The starting design is a 120-residue nanobody, modelled against an EfeO-type cupredoxin-like domain-containing protein from Brucellaceae. However plausible they look, the structures and binding effects described here are computed, not measured.

Target sequence: MRYVQAVTILAGLLIISVPAKAKTIEITVEKLAFSPQNIEANVGDVIEWNNKDPMQHTATVKGGWDILLPPRKVTRQVLKSPEAVKFYCRFHPDMIGMLTVKP

Starting design: QVQLQESGGGLVQPGGSLRLSCAASGFTFSENDMNWVRQAPEKGLEWVSAIDDEDGRGYYKDSVKGRFTVSRDNAKNTLYLQMNSLKPEDAAQYYCAKPDVGRPFIGYYRGQGTQVTVSS

Predicted starting complex, target first:
């Protein structure tokens, strides 16, 4: 008595996860202030730092990243890692904001 | 090499006035926004004022607004700070400061400073 074991390959539902489209988040720099000051983002999102002031600014995280913001220009930053940080302008240290980047 | 030389500090009574000057060289002064910063003994560096390179518009820390006036003379490569109605809390070493855009995490090029003392 010979049993042929039919291996039934159960076709599992292939869930194709489409990555969420990266968002572009604009942060305006004007009159020595960041707007908005509190930002929530996800890894892969892009910040557009829109410096509307006629002077040099930065977006700086101590011990982290330092992004030069030239006068009257937009600068782009791709968010690569989860973090929860304070950022500031290193030329005008009272200019502050908070960034939370989720996975 | 960026060089900044501050002058015009001194001893004044409360309510007095001083005019600080800063001679600049080693960069194109007219193409750079400029700052005044100060440091009191055993305190960190405090930003005081900025002036843009477009229209020469002045920007001020709230505590000095209405008392201090920043100006520039691009023909003389000179930055000024007119300080009126001086208070004891204004006593500090004052520095002319140029934003350092070439070195990450570095704040300013600055001179040796000029001392402002306000005594009763």
């Amino acid at each position: 008595m010979r049993y042929v074991q039919a291996v039934t390959i159960l076709a599992g539902l292939l869930i194709i996860s489409v990555p969420a489209k990266a968002k572009t988040i604009e942060i305006t720099v004007e009159k020595l202030a960041f707007s908005p000051q509190n930002i929530e983002a996800n890894v892969g999102d892009v910040i557009e730092w829109n410096n509307k002031d006629p002077m040099q600014h930065t977006a700086t995280v101590k011990g982290g990243w330092d992004i030069l913001l030239p006068p009257r220009k937009v600068t782009r930053q791709v968010l690569k890692s989860p973090e929860a940080v304070k950022f500031y302008c290193r030329f005008h240290p009272d200019m502050i904001g908070m960034l939370t980047v989720k996975p | 090499q960026v060089q900044l030389q501050e002058s015009g500090g001194g001893l004044v009574q409360p309510g007095g006035s001083l005019r600080l000057s800063c001679a600049a060289s080693g960069f194109t002064f007219s193409e750079n926004d400029m700052n005044w910063v100060r440091q009191a003994p055993e305190k960190g560096l405090e930003w005081v004022s900025a002036i843009d390179d477009e229209d020469g518009r002045g920007y001020y820390k709230d505590s000095v607004k209405g008392r201090f006036t920043v100006s520039r003379d691009n023909a003389k490569n000179t930055l000024y700070l007119q300080m009126n109605s001086l208070k004891p809390e204004d006593a500090a070493q004052y520095y002319c400061a140029k934003p350092d855009v070439g070195r990450p995490f570095i704040g300013y090029y600055r001179g040796q400073g000029t001392q402002v003392t306000v005594s009763s």

Residues are numbered sequentially along each chain, not by an antibody scheme. The binder's CDR3 loop lies across target R90 and F91. The backbones of its D100, R103 and I106 hydrogen bond to R90, while its P99, V101 and Y108 gather around F91. From the same loop, F105 reaches over to target T60, G64, W65 and D66.

CDR1 and CDR2 meet a mostly nonpolar patch made of target L32, P54 and M55, with binder E54 forming a salt bridge to nearby target R72. The framework contributes too: binder N35 and W47 contact target H92, and binder K61 pairs with target D94. Each step alters the current lead, the best design so far, and is judged against it.

Step 1. If the CDR3 change F105D is made, predicted binding is far poorer. The phenylalanine rests against target T60, G64, W65 and D66, and its backbone hydrogen bonds to D66. The variant has no reliable placement, so its contacts are unknown. Aspartate probably suffers both from lacking the broad ring and from bringing a negative charge toward target D66. The starting design remains the lead.

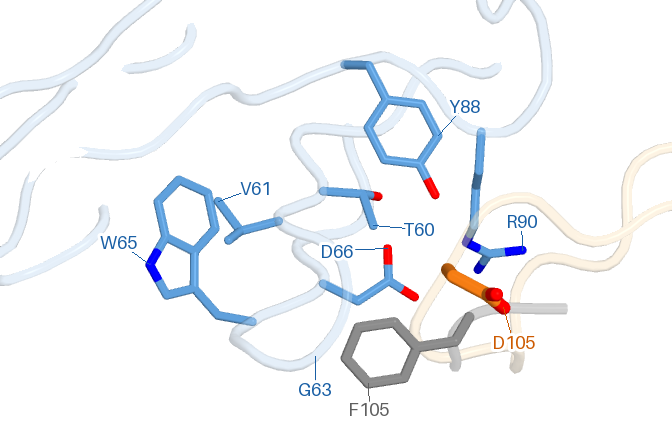
F105D laid onto the lead's pose near target T60, W65 and D66, with the old side chain gray, the new one orange and target residues blue. Here and below, any dashes link polar atoms that lie close in one sampled model; the discussion ignores those that don't recur across predictions.

Step 2. With E54L in CDR2 and V101T in CDR3, the complex is predicted to form about as readily. Leucine keeps the contact with target P54 but gives up the salt bridge to R72. Threonine, similar to valine in shape, still touches target Q56 and L68 but no longer F91. Both changes may be mild, or one may offset the other. Neither is carried forward from this step.

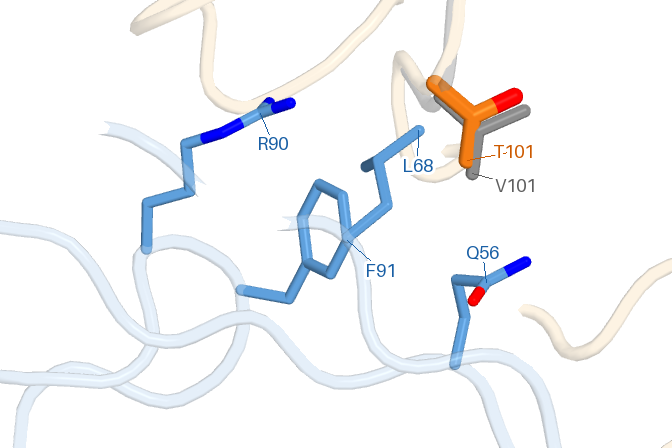
V101T with target Q56, L68, R90 and F91.

Step 3. For D100E in CDR3, the model indicates greatly impaired binding. D100 hydrogen bonds to target R90 through its backbone, which glutamate could also do in principle, yet the variant finds no dependable position. The contacts do not explain this. Perhaps the shorter side chain helps hold the loop in shape. D100 stays.

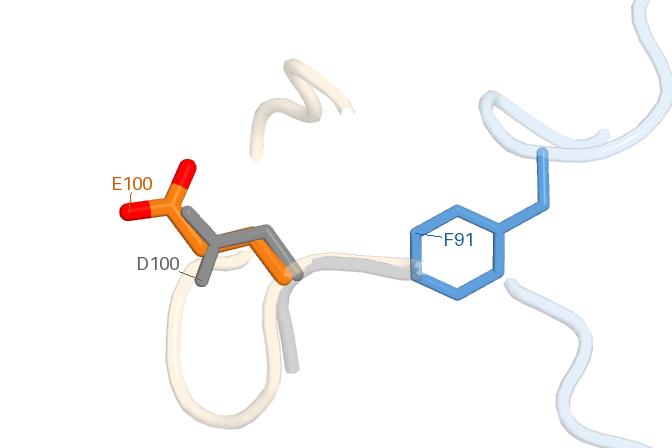
D100E superimposed on the lead's pose, beside target F91.

Step 4. Placed in the current lead, I106D appears strongly unfavorable to predicted binding. This CDR3 isoleucine also offers its backbone to target R90. An aspartate near an arginine might sound attractive, but no trustworthy complex emerges. Replacing a branched, nonpolar side chain with a charged one may disturb the way that backbone is presented. The lead keeps I106.

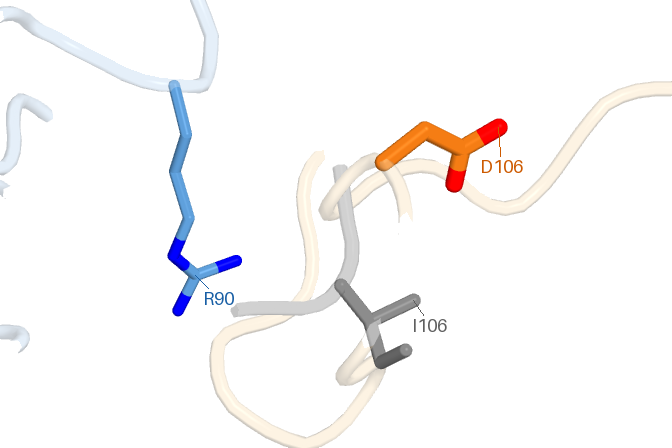
I106D laid onto the lead's pose, with target R90.

Step 5. The variant carrying D100S and R103Y has a far looser modelled grip on the target. Both original CDR3 residues make backbone hydrogen bonds to target R90, and the altered loop cannot be placed with any certainty. Either change could be responsible, although step 3 already suggests that position 100 is sensitive. A backbone contact does not mean the side chain is free to vary. The pair is dropped.

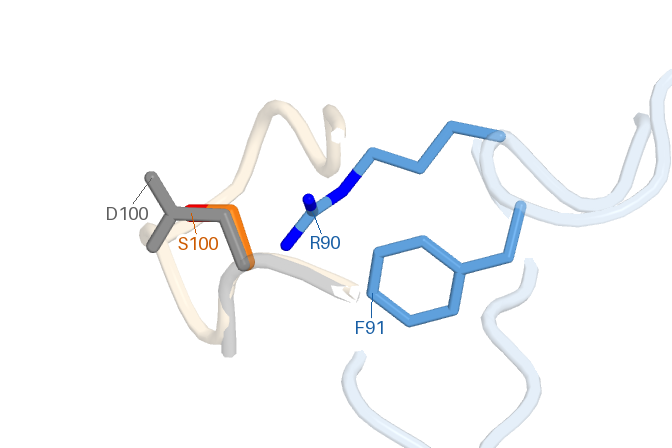
D100S overlaid on the lead's pose, near target R90 and F91.

Step 6. Relative to the current lead, P99F with F105G makes a much poorer predicted binder. In CDR3, P99 lies against target F91, and F105 covers the patch around target W65. The variant has no well-defined binding position. Losing a proline while gaining a glycine could slacken the loop, and glycine leaves nothing to cover that patch, but these effects cannot be separated. Both changes are discarded.

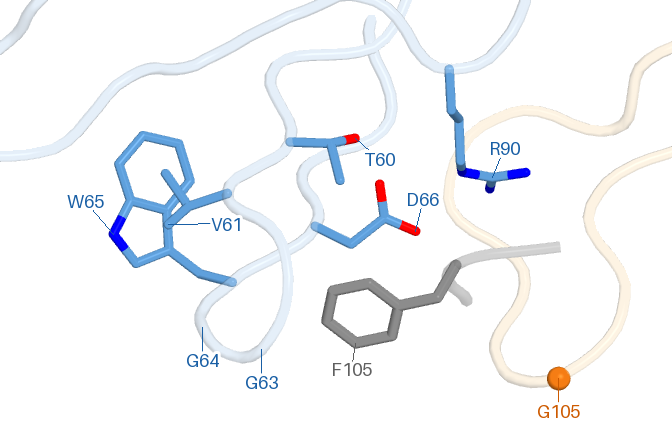
F105G laid onto the lead's pose, with target T60, G64, W65 and D66.

Step 7. If G107W is introduced into CDR3, binding is expected to be far weaker. The glycine only grazes target R90 and F91, and with tryptophan the model cannot settle on a complex. Position 107 lies between binder I106 and Y108, both hydrogen bonded to the target, so there may be no room for a large ring. The loop may also need a bend that glycine makes easily. G107 is retained.

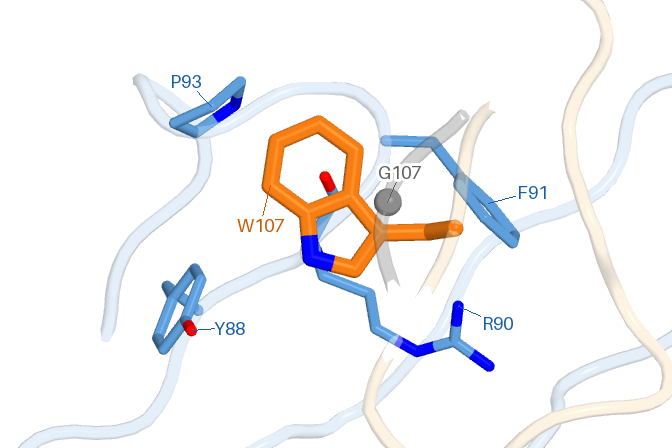
G107W superimposed on the lead's pose, among target Y88, R90, F91 and P93.

Step 8. With D33P in CDR1, the complex is predicted to form less readily. The aspartate sits against target M55 and hydrogen bonds to the backbone of target Q56. With proline, the binder adopts a different pose, in which this residue touches target P54 instead. A proline side chain cannot make that hydrogen bond, whose loss may allow the shift. The lead is unchanged.

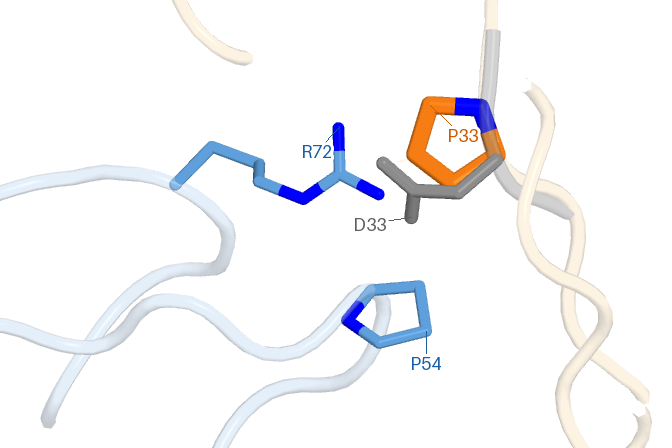
D33P near target P54 and R72, with the earlier binder laid onto the variant's pose.

Step 9. For D33N, the computed result is severely impaired binding. Asparagine is nearly the size of aspartate and might seem able to keep the contacts with target M55 and Q56, but the variant yields no credible arrangement. Together with step 8, this suggests that the carboxylate matters, perhaps as a stronger hydrogen bond acceptor. Why asparagine fares worse than proline is unclear. D33 stays.

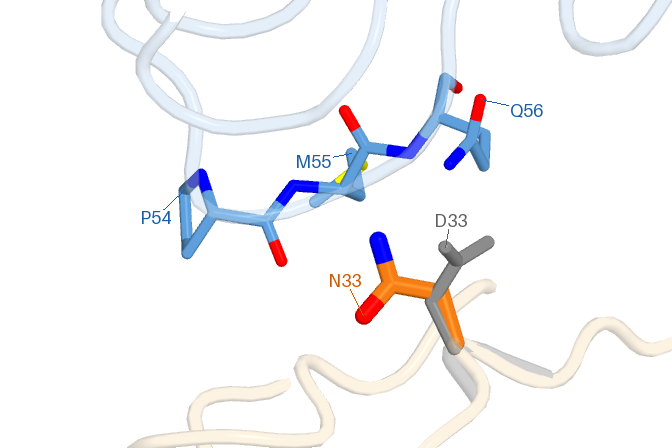
D33N overlaid on the lead's pose, with target P54, M55 and Q56.

Step 10. In the current lead, the CDR3 change Y108V seems highly unfavorable to modelled binding. The tyrosine both leans on target F91 and hydrogen bonds to its backbone. Valine is much shorter and has no hydroxyl, so it probably cannot fill either role, though its placement is too uncertain to show this. The change is set aside.

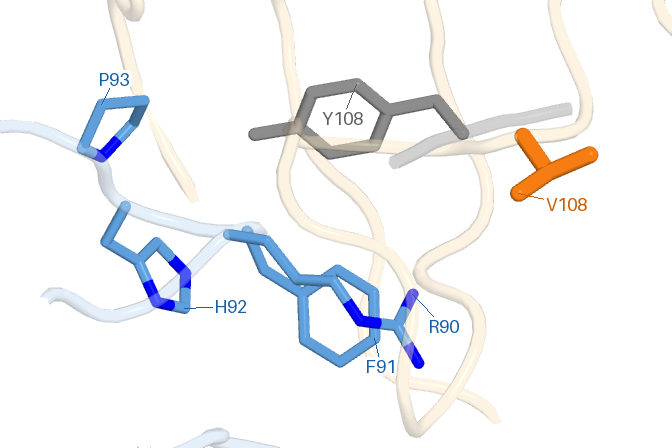
Y108V laid onto the lead's pose, beside target R90, F91, H92 and P93.

Step 11. The Y59L variant's predicted hold on the target is much looser than before. This CDR2 tyrosine lies against target L32 and M55, whereas leucine leaves both and touches target P54. Being hydrophobic is apparently not enough here, and the reach and flat face of the ring may be what lets it span the patch. The lead keeps Y59.

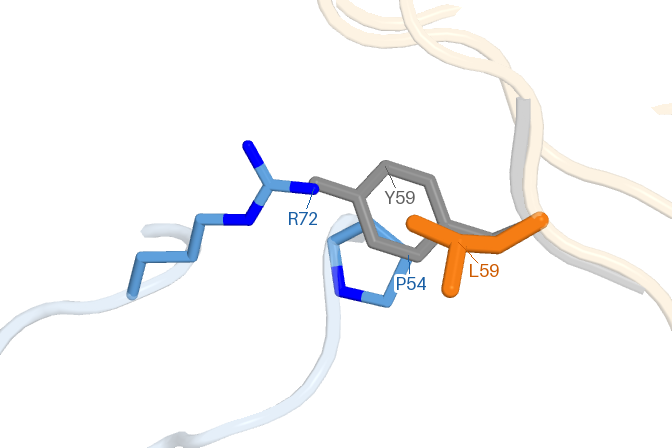
Y59L with target P54 and R72, the earlier binder superimposed on the variant's pose.

Step 12. Compared with the current lead, Y108I gives a far poorer binder in the model. Isoleucine is larger than the valine of step 10, but it too lacks the ring and hydroxyl that tyrosine brings to target F91, and again no reliable complex results. Together, the two variants suggest that branched aliphatic side chains cannot stand in here. Y108 remains.

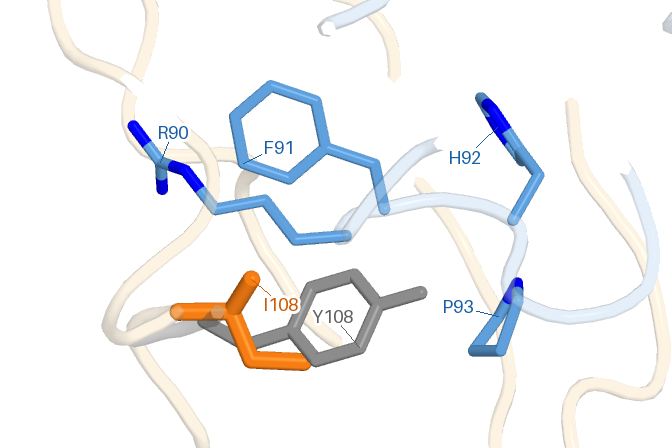
Y108I overlaid on the lead's pose, near target R90, F91, H92 and P93.

Step 13. If V101H is made, predicted binding falls sharply. The valine nestles among target Q56, L68 and F91, while the histidine variant cannot be positioned dependably. A larger, polar ring may simply not fit this spot, which would agree with the tolerance of valine-sized threonine in step 2. The change is not kept.

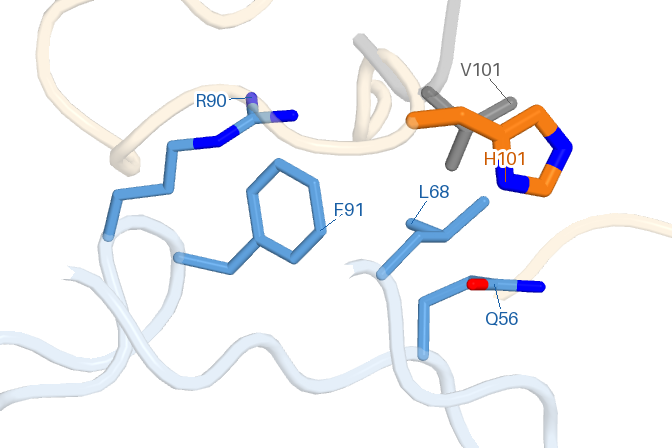
V101H laid onto the lead's pose, among target Q56, L68, R90 and F91.

Step 14. With V101K and P104G in CDR3, the complex is expected to form far less readily. V101 occupies the space by target L68 and F91, and P104 only brushes target D66 and R90. The variant's contacts cannot be established. Lysine could crowd that space and bring a positive charge toward target R90, while glycine could loosen the loop, but neither effect is isolated. The starting design is still the lead.

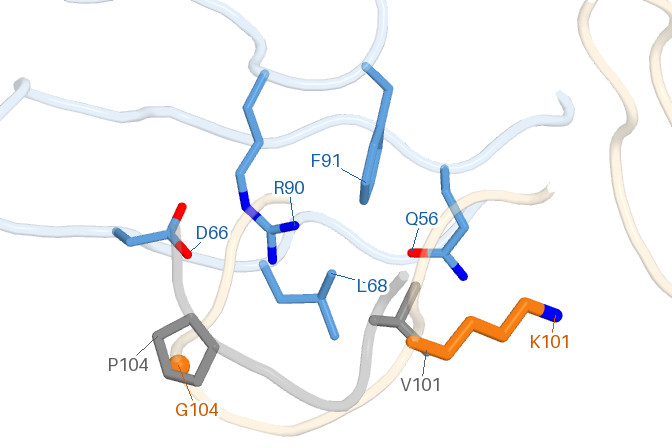
V101K and P104G superimposed on the lead's pose, with target Q56, D66, L68, R90 and F91.

Step 15. For D55E in CDR2, the model indicates improved binding. Neither the aspartate nor the longer glutamate makes a lasting contact with the target. The one new feature is that binder R57 comes close to target R72, a meeting of like charges that would normally be a cost. The contacts therefore do not explain the gain. This variant becomes the current lead.

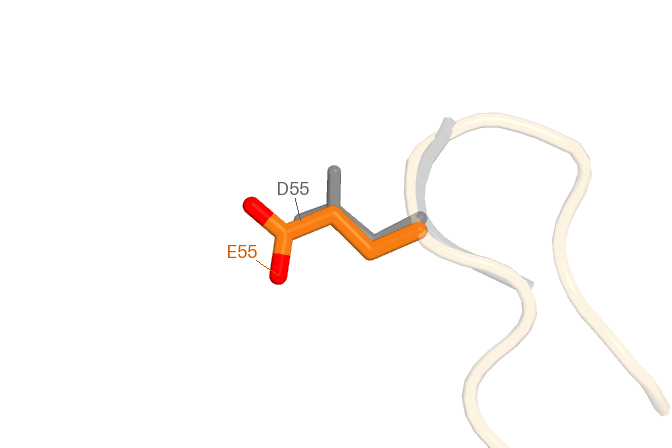
D55E on the binder, with no target residue close enough to be drawn.

Step 16. Added to the current lead, D53A in CDR2 and V101T in CDR3 appear favorable to predicted binding. D53 only skims target P54, and alanine makes no consistent contact. Threonine this time keeps all of valine's partners, target Q56, L68 and F91.

The larger differences are nearby in CDR2. Binder D52 now touches target M55, and binder E55 settles against target P54 and forms a salt bridge with target R72, while binder R57 is no longer close to that arginine. Removing a charge from a run of acidic residues may let the loop rearrange, although neither change is tested alone. Both join D55E in the lead.

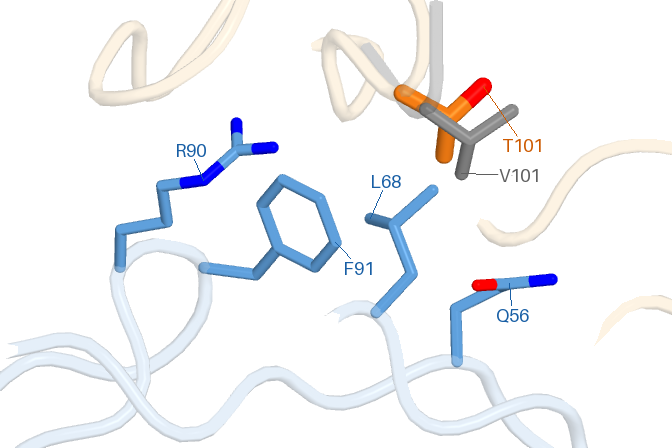
V101T beside target Q56, L68, R90 and F91.

Step 17. The G102D variant's computed grip on the target is tighter than before. Neither glycine nor aspartate at this CDR3 position touches the target consistently, so no direct contact accounts for the result. Aspartate might restrict the loop's flexibility, or complement the positive charge of target R90 from a distance. The change is carried forward.

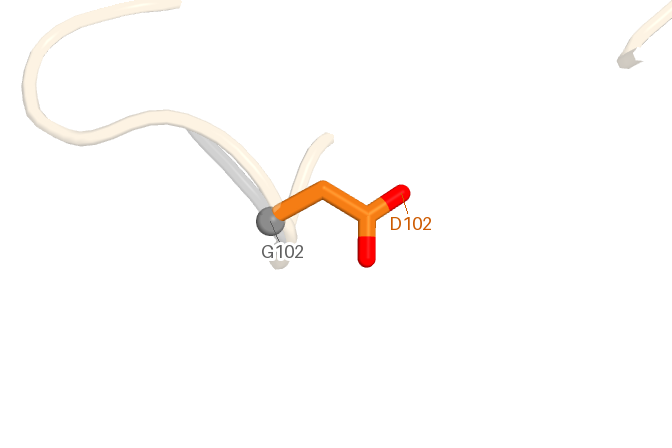
G102D on the binder, with no target residue near enough to be shown.

The best design of the series carries D53A, D55E, V101T and G102D. Its predicted binding is far better than that of the starting design, and its interface is modelled with confidence.

Final design: QVQLQESGGGLVQPGGSLRLSCAASGFTFSENDMNWVRQAPEKGLEWVSAIDAEEGRGYYKDSVKGRFTVSRDNAKNTLYLQMNSLKPEDAAQYYCAKPDTDRPFIGYYRGQGTQVTVSS

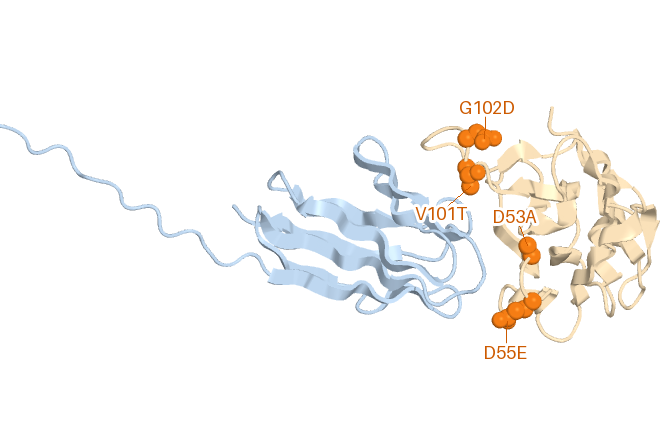
The whole final complex, with the target pale blue, the binder pale orange, and the side chains changed by D53A, D55E, V101T and G102D as orange spheres.

For this target, the predictions favor a CDR3 that presents its backbone to target R90 and surrounds target F91. On the binder, that means keeping phenylalanine at 105 for the patch around target W65, tyrosine at 108 for both packing and hydrogen bonding, and a small branched residue, valine or threonine, at 101. D100, I106 and G107 are best preserved even though their side chains do little direct work. P99, R103 and P104 are changed only alongside other residues, so their individual importance is less certain.

On the rest of the site, the predictions favor aspartate at binder position 33 for the backbone of target Q56, tyrosine at 59 across target L32 and M55, and glutamates at 54 and 55 facing target R72. Alanine at 53, in combination with threonine at 101, and aspartate at 102 are also favored, although neither A53 nor D102 keeps a contact of its own. The framework contacts of binder N35, W47 and K61 persist but go untested.

The changes to avoid, by these predictions, are aspartate at binder positions 105 or 106, bulky side chains at 101 or 107, and aliphatic replacements for the tyrosines at 59 and 108. Even conservative swaps at 33 and 100 are predicted to be very costly.